# Fitting a minibinder to a helical surface of an ArsR-type protein

A surface that mixes oily and charged groups poses a chemical problem: a binder must cover the nonpolar side chains without cutting the polar ones off from water or a hydrogen-bonding partner. The target here, a bacterial HTH arsR-type domain-containing protein, offered such a site, with methionines, leucines and tyrosines lying among lysines on a largely helical surface.

Target sequence: MEISPEMREAVKVYKALGEPTRLNIVKLLAIEPDQCCVSLGEKLKTVANSTLSHHLKQLSECGLLDSRKEGTFIYYSLNRSVAEKYAPYLLK

Starting minibinder, 66 residues: SNAAEIIRRFNRRIEREAEIYKNKFLKEGRLSPYEAWVKALEIVWKKYGETEDDEDLVEYILSILQ

Structure prediction before any mutation:
């Protein structure tokens, strides 16, 4: 079966959301955008920072998160157009 | 496009299933609306997030949408 580019993008998003920590990260960023790994780690409490950084990278790679560097920290925000298209229930 | 409709239908199914769990948790009175929603989504997504292969996940989505 040939998978359209749009469907390929959707599947990457769904796989990224198929892990509870990544799902929680997206929900947190939908409510309070523009957070760094340390801030997210404080809110999640059950995830080591190195593991959290890996999750953030995976979410960025599928297009759900945008990032920017400010000083020594990387800040993440939800790409709301991607979320609206592939996982709109996360924005409610 | 066909992909956009499949995506839209799948999203509606996820949302409807999660709403059922969320409402159950809210009735139990132990979770905030935020906590109930997150827990509901975790349960629903567990069913769909275990597929490793992109093509297998697409086939699975299509099979449940019929």

In the starting model, the binder's first helix lay against target residues E6, M7, Y14 and the stretch around Y89. Its second helix reached target L23 and K27, while the following loop and third helix met target K15, V11 and the amino terminus. A script chose the mutations, and each trial was built on the running best and compared with it. All structures and binding effects described here were predicted by a model, so experiments might tell a different story.

## 1. I7K

The mutation I7K, in the binder's first helix, came out behind in the prediction and was dropped. Isoleucine had nestled among target E6, M7, A10 and Y86, whereas the lysine variant could not be placed on the target with confidence. A likely reason is that this mostly nonpolar spot suited a branched hydrocarbon better than a charge that needs water, even with target E6 nearby.

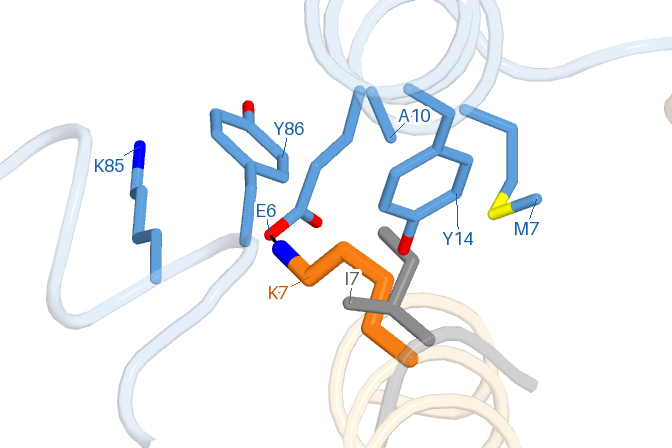
The I7K site, with the old side chain in gray, the new one in orange, and target E6, M7, A10, Y14, K85 and Y86 in blue. Dashes in these pictures mark polar contacts in a single prediction; the text goes by what most predictions agree on, which may be fewer bonds.

## 2. E52D

Shortening an acidic loop residue through E52D left the prediction about level, and the starting design remained the running best. Both residues hydrogen-bonded to target K15 through their own backbone, which probably explains why side-chain length mattered so little. Binder L57 also gained a contact with that lysine, to no evident benefit.

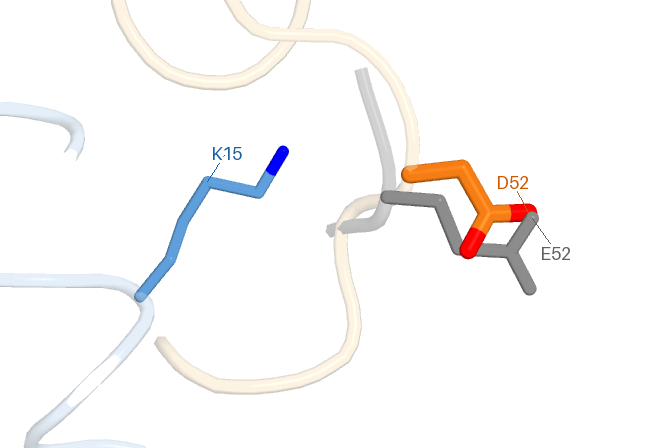
The E52D mutation beside target K15.

## 3. A4S

A4S, in the first helix, made no appreciable difference and was not kept. Alanine had only grazed target E6, and the serine hydroxyl formed a hydrogen bond to it. Such a bond replaces ones that both partners could make with water, so the net gain may have been negligible.

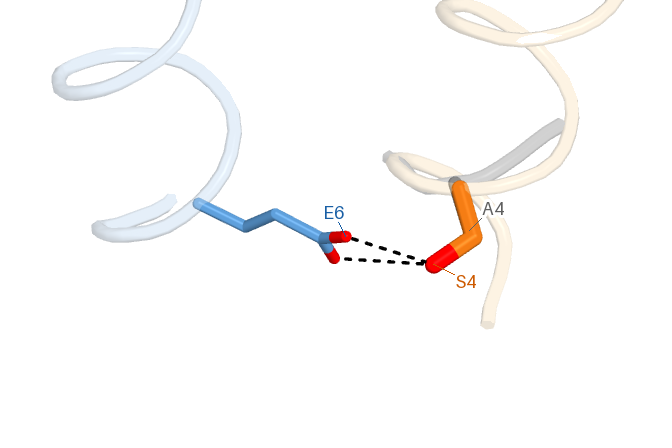
Binder mutation A4S and target E6.

## 4. Y34S

With Y34S in the second helix, the design finished about even with the running best, and tyrosine stayed. The ring had rested against target I31, while serine merely brushed target K27. Binder E15 also lost its contact with target Y89. That so large a side chain could go suggests that it contributed little.

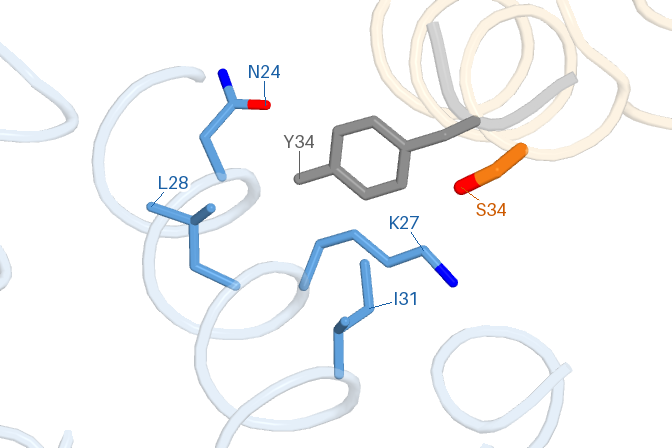
Y34S shown with target N24, K27, L28 and I31.

## 5. T51I

The loop mutation T51I came out ahead in the prediction and became the running best. Threonine and isoleucine alike made only glancing contact with target K15. Elsewhere, binder L41 gained a contact with target L23, and binder N11 lost its hydrogen bond to the backbone of target Y86. Exchanging a hydroxyl for hydrocarbon may have altered how the loop settled, but the contacts did not clearly explain the gain.

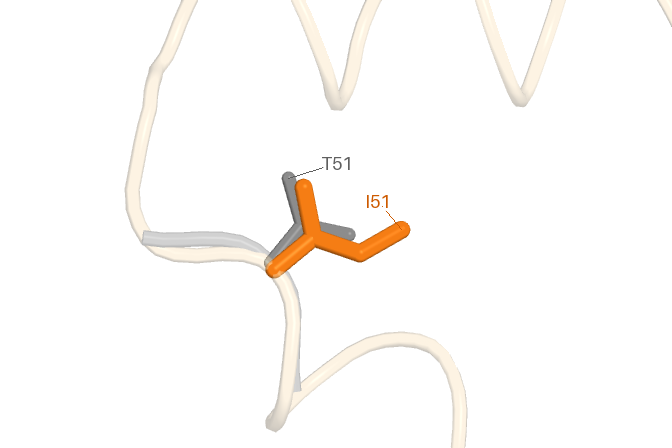
The T51I site, with no target residue close enough to be drawn.

## 6. L62I

L62I, in the third helix, came out neither ahead nor behind and was set aside. Isoleucine leaned on target M1, which leucine had scarcely reached in the running best, and binder V58 met that methionine too. Chain ends are often mobile, so closer contact with this one may have been worth little.

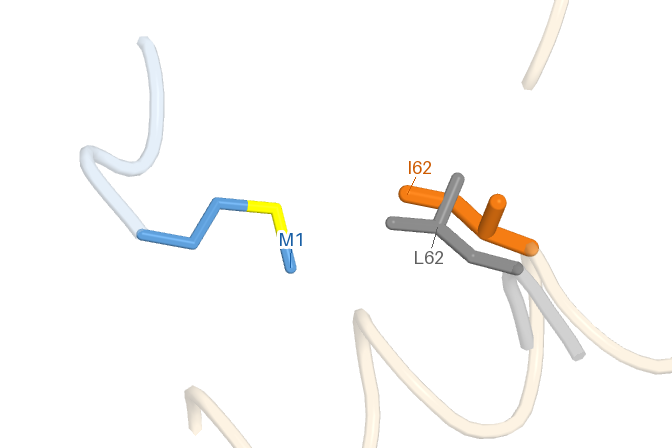
L62I next to target M1.

## 7. E55Y

The prediction was essentially unmoved by E55Y in the third helix, so glutamate remained. Tyrosine preserved the contact with target I3, added one with target M1 and hydrogen-bonded to the M1 backbone. Binder W45 gained hydrogen bonds to the backbone of target Y14 and L17, but the second helix gave up contacts with target P20 and L23. These gains and losses may have cancelled.

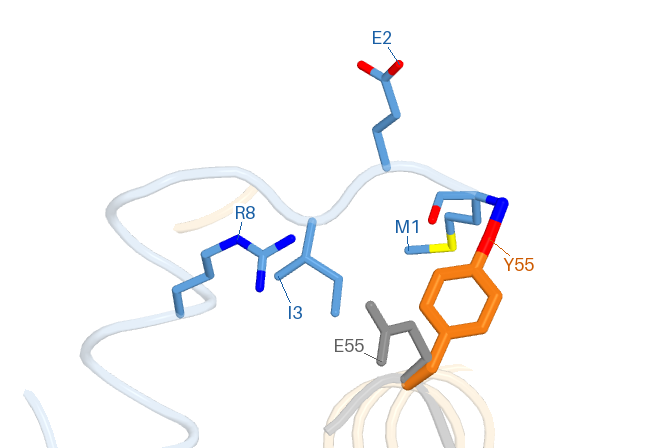
E55Y with target M1, E2, I3 and R8.

## 8. A3S

A3S, near the start of the first helix, roughly tied with the running best and was not carried forward. Serine kept alanine's contact with target E6, reached target M7 and hydrogen-bonded to target S4. The backbone of binder A4 also bonded to target E6. As in trial 3, the new polar interactions may only have repaid the cost of displacing water.

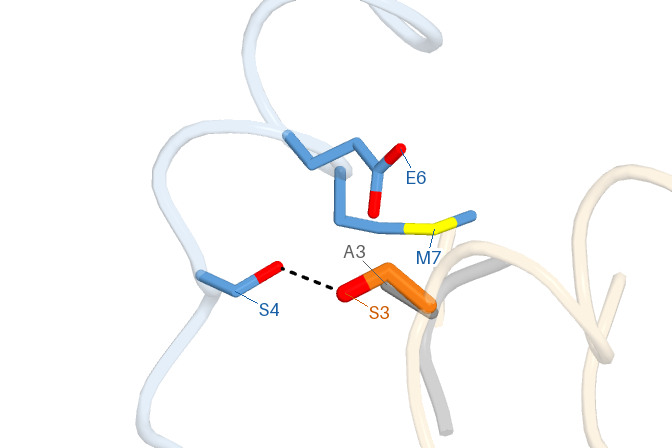
A3S among target S4, E6 and M7.

## 9. G49H

Introducing G49H at the end of the second helix put the design behind in the prediction, and glycine was retained. Histidine lay against target G18, which glycine had hardly contacted, and binder N11 regained its bond to the backbone of target Y86. Those additions did not explain the setback. One possibility is that the turn out of the helix benefited from backbone angles that glycine adopts most easily.

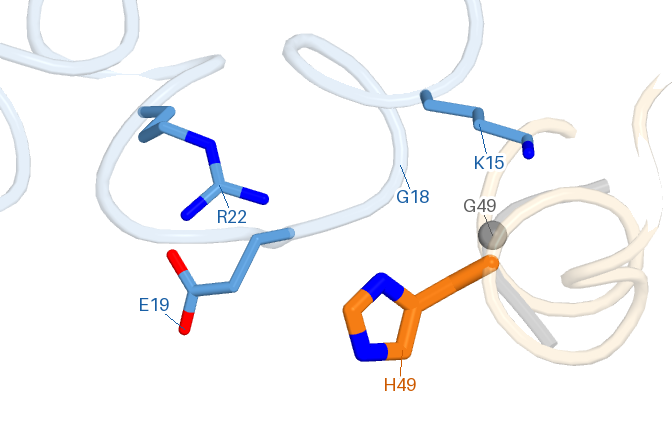
G49H alongside target K15, G18, E19 and R22.

## 10. Y34D and I51Y

Together, Y34D in the second helix and I51Y in the loop came out about level, and neither was adopted. Aspartate gave up the tyrosine's contacts with target K27 and I31 and found no lasting partner. Binder Y51 used its backbone to hydrogen-bond to target K15, which isoleucine had only skimmed, and binder E55 gained a salt bridge to target R8. The result agreed with the earlier tolerance at position 34, although the pairing could have hidden opposing effects.

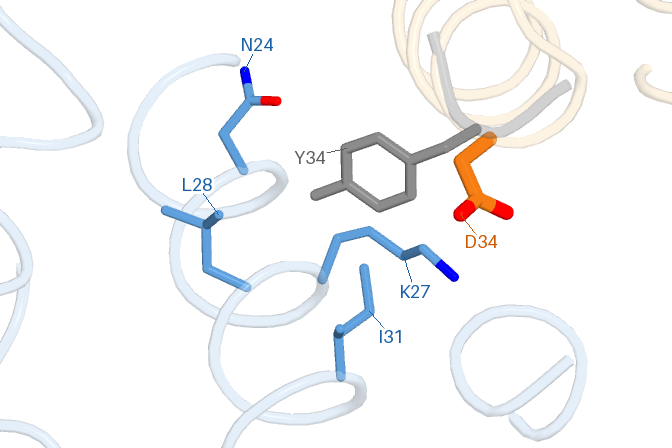
The Y34D mutation with target N24, K27, L28 and I31.

## 11. A3I

A3I fell behind in the prediction, leaving alanine in place in the first helix. The isoleucine touched target M7 as well as E6, but farther away binder Y34 lost target K27, binder L41 lost target L23, and binder W37 lost its hydrogen bond to the backbone of target Y89. Since the small serine had been tolerated here, the bulkier residue may have levered the second helix out of position.

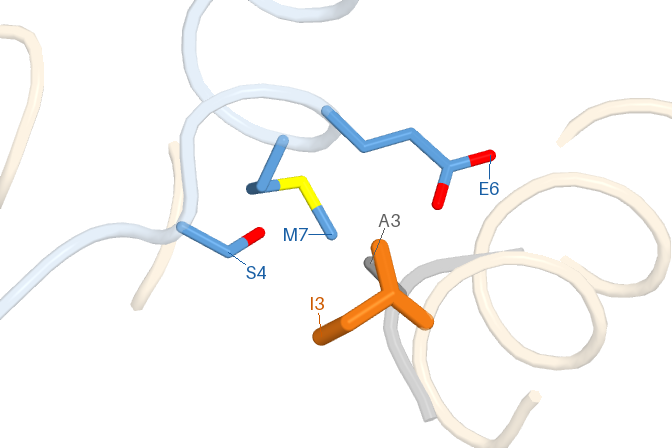
Binder mutation A3I near target S4, E6 and M7.

## 12. L57G

Removing a third-helix side chain through L57G brought the design out ahead in the prediction, and the running best now carried T51I and L57G. Leucine had pressed against target V11, which glycine scarcely reached. Binder A3 gained target M7, binder W37 gained target K92, and binder N11 recovered its bond to the backbone of target Y86. Meanwhile, binder L41, E52 and D54 lost contacts with target L23, K15 and V11, respectively. Glycine usually destabilizes a helix, so the benefit plausibly came from making room for the binder to settle differently.

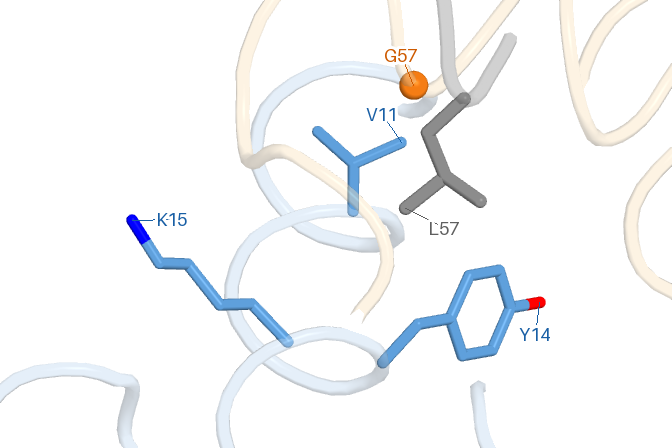
L57G opposite target V11, Y14 and K15.

## 13. F10E

F10E, in the first helix, came out far behind in the prediction and was discarded. Glutamate still lay against target Y14, as phenylalanine had. Binder N11 and Y48 gained contacts with that tyrosine, while binder I51 lost it and binder W37 lost target K92. The likely cost was putting a carboxylate where an aromatic ring had met another ring: a contact can persist even when its chemistry has become unfavorable.

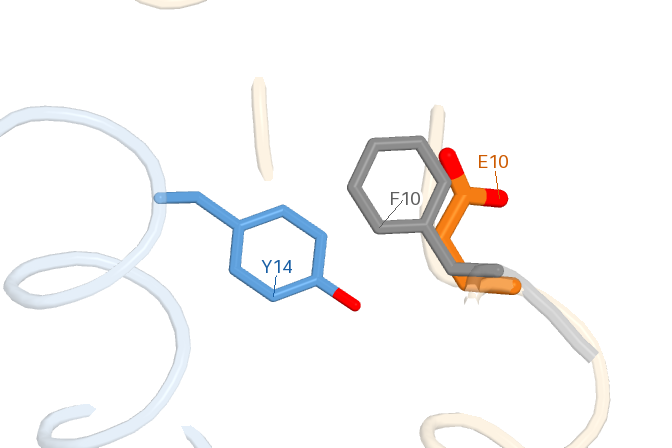
F10E against target Y14.

## 14. I51Y

Tried alone, the loop mutation I51Y landed far behind the running best, so isoleucine stayed. By this stage isoleucine rested on target Y14, whereas tyrosine lay against target K15. Binder D54 gained a salt bridge to that lysine, but binder D53 lost target V11 and K12, and binder W37 lost target K92. The same mutation had been tolerated in trial 10, alongside Y34D and before L57G. Perhaps L57G had given isoleucine a role it previously lacked, though compensation by Y34D could not be excluded.

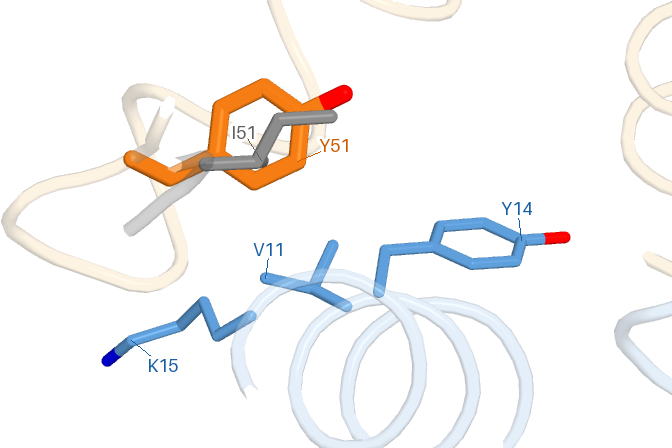
I51Y with target V11, Y14 and K15.

## 15. I6L and D54Y

Pairing I6L in the first helix with D54Y in the loop left the design far behind in the prediction, and both were dropped. Leucine kept the contact with target M7 and added M1. At position 54, faint contacts with target I3 and V11 gave way to an equally faint one with K15. Binder N11 gained hydrogen bonds to target Y14 and Y89, while binder S1, E15 and D53 lost contacts with target E6, K92 and V11, respectively. The contacts offered no clear explanation, and neither mutation could be blamed alone.

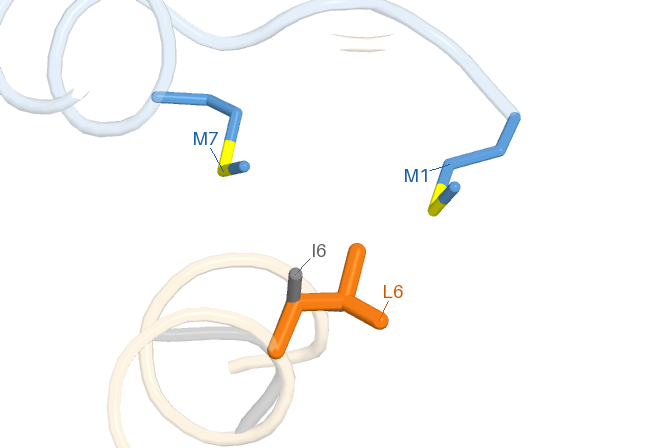
The I6L mutation beside target M1 and M7.

## 16. E42Q and W45L

The second-helix mutations E42Q and W45L came out ahead in the prediction, and both joined the running best. Glutamine kept glutamate's contact with target L23 and also met target P20, hydrogen-bonding to its backbone. An amide can donate a hydrogen bond to a carbonyl, which a carboxylate cannot.

Leucine retained tryptophan's contacts with target L17, L23 and Y89, but gave up target Y14 and a hydrogen bond to Y89. Binder N11 now bonded to both tyrosines, and binder Y48 took over from I51 against target Y14, although binder E15 and W37 lost close contact with target K92. The smaller side chain may have let its neighbors fit better, but the two mutations were not tested separately.

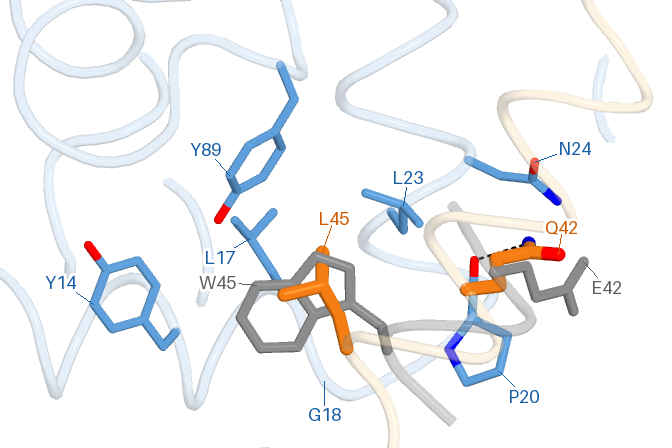
W45L and E42Q with target Y14, L17, G18, P20, L23, N24 and Y89.

## 17. N11Y

With N11Y in the first helix, the design dropped far behind in the prediction, and asparagine was kept. Its compact amide had hydrogen-bonded to target Y14, Y89 and the backbone of Y86 while sitting against P88. The tyrosine variant yielded no reliable arrangement of the complex. Presumably the ring was too large for the space and could not reproduce that network.

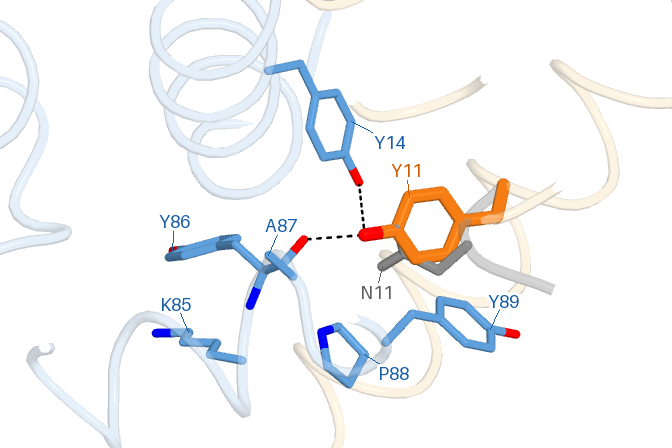
N11Y among target Y14, K85, Y86, A87, P88 and Y89.

## 18. F10Y and Y34M

F10Y in the first helix, combined with Y34M in the second, came out far behind, and the running best stood. Binder F10 had contacted target Y14, and binder Y34 had contacted target K27 and I31, but the variant's placement was too uncertain to assign new contacts. Earlier tolerance at position 34 makes the added hydroxyl at position 10 the likelier cause, although this trial did not isolate it.

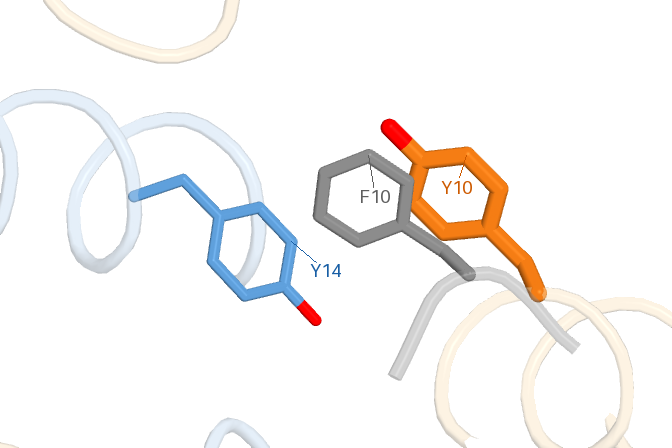
F10Y beside target Y14, with the variant laid onto the earlier design's pose.

## 19. V58M

V58M, in the third helix, finished behind in the prediction and was not kept. Valine had touched target I3, M7 and V11, while methionine held only V11. Binder D53 gained a salt bridge to target K15, but binder L45, I51 and E55 lost contacts with target L23, V11 and I3, respectively. A short, branched side chain probably filled this nonpolar patch more neatly than a long, flexible one.

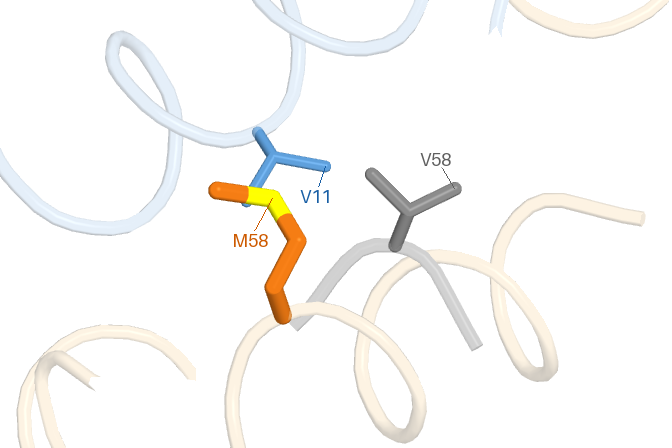
V58M near target V11, with the old binder laid onto the new pose.

## The final design and what this target wants

The overall best was the design from trial 16, which carried E42Q, W45L, T51I and L57G. It came out far ahead of the starting design in the prediction, and its interface was modelled with confidence.

Final sequence: SNAAEIIRRFNRRIEREAEIYKNKFLKEGRLSPYEAWVKALQIVLKKYGEIEDDEDGVEYILSILQ

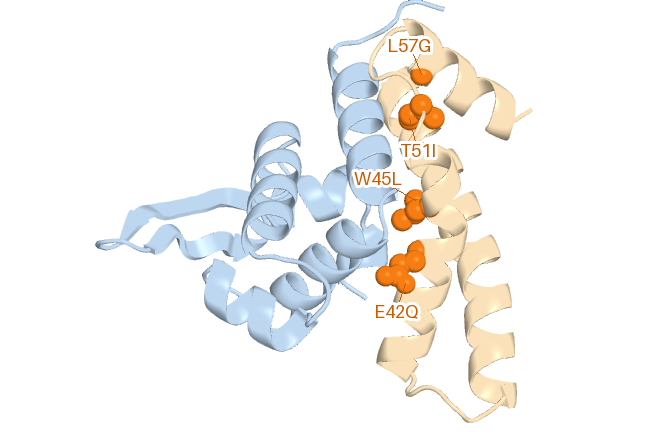
The whole final complex, with the target in pale blue, the binder in pale orange and the side chains that differ from the start as orange spheres.

The predictions favored a first helix with closely fitted nonpolar residues beside a compact polar one. Binder I7 lay among target M7, A10 and Y86, binder F10 met target Y14, and the amide of binder N11 linked target Y14, Y89 and the Y86 backbone. Charge at position 7 or 10 was disfavored, as was a bulky side chain at position 3 or 11.

On the second helix, the predictions preferred the combination of glutamine at 42, bonded to the backbone of target P20, and leucine at 45, against target L17, L23 and Y89. Farther along the binder, they favored glycine at 49 and 57, isoleucine at 51 and a compact valine at 58. Histidine at 49, methionine at 58 and, with G57 present, tyrosine at 51 were the substitutions to avoid there.

Binder position 34 tolerated much smaller residues, and extra hydrogen bonds near the target's amino terminus brought no predicted advantage. Overall, predicted binding appeared to depend more on how well each side chain's size and polarity fitted its surroundings than on simply adding contacts.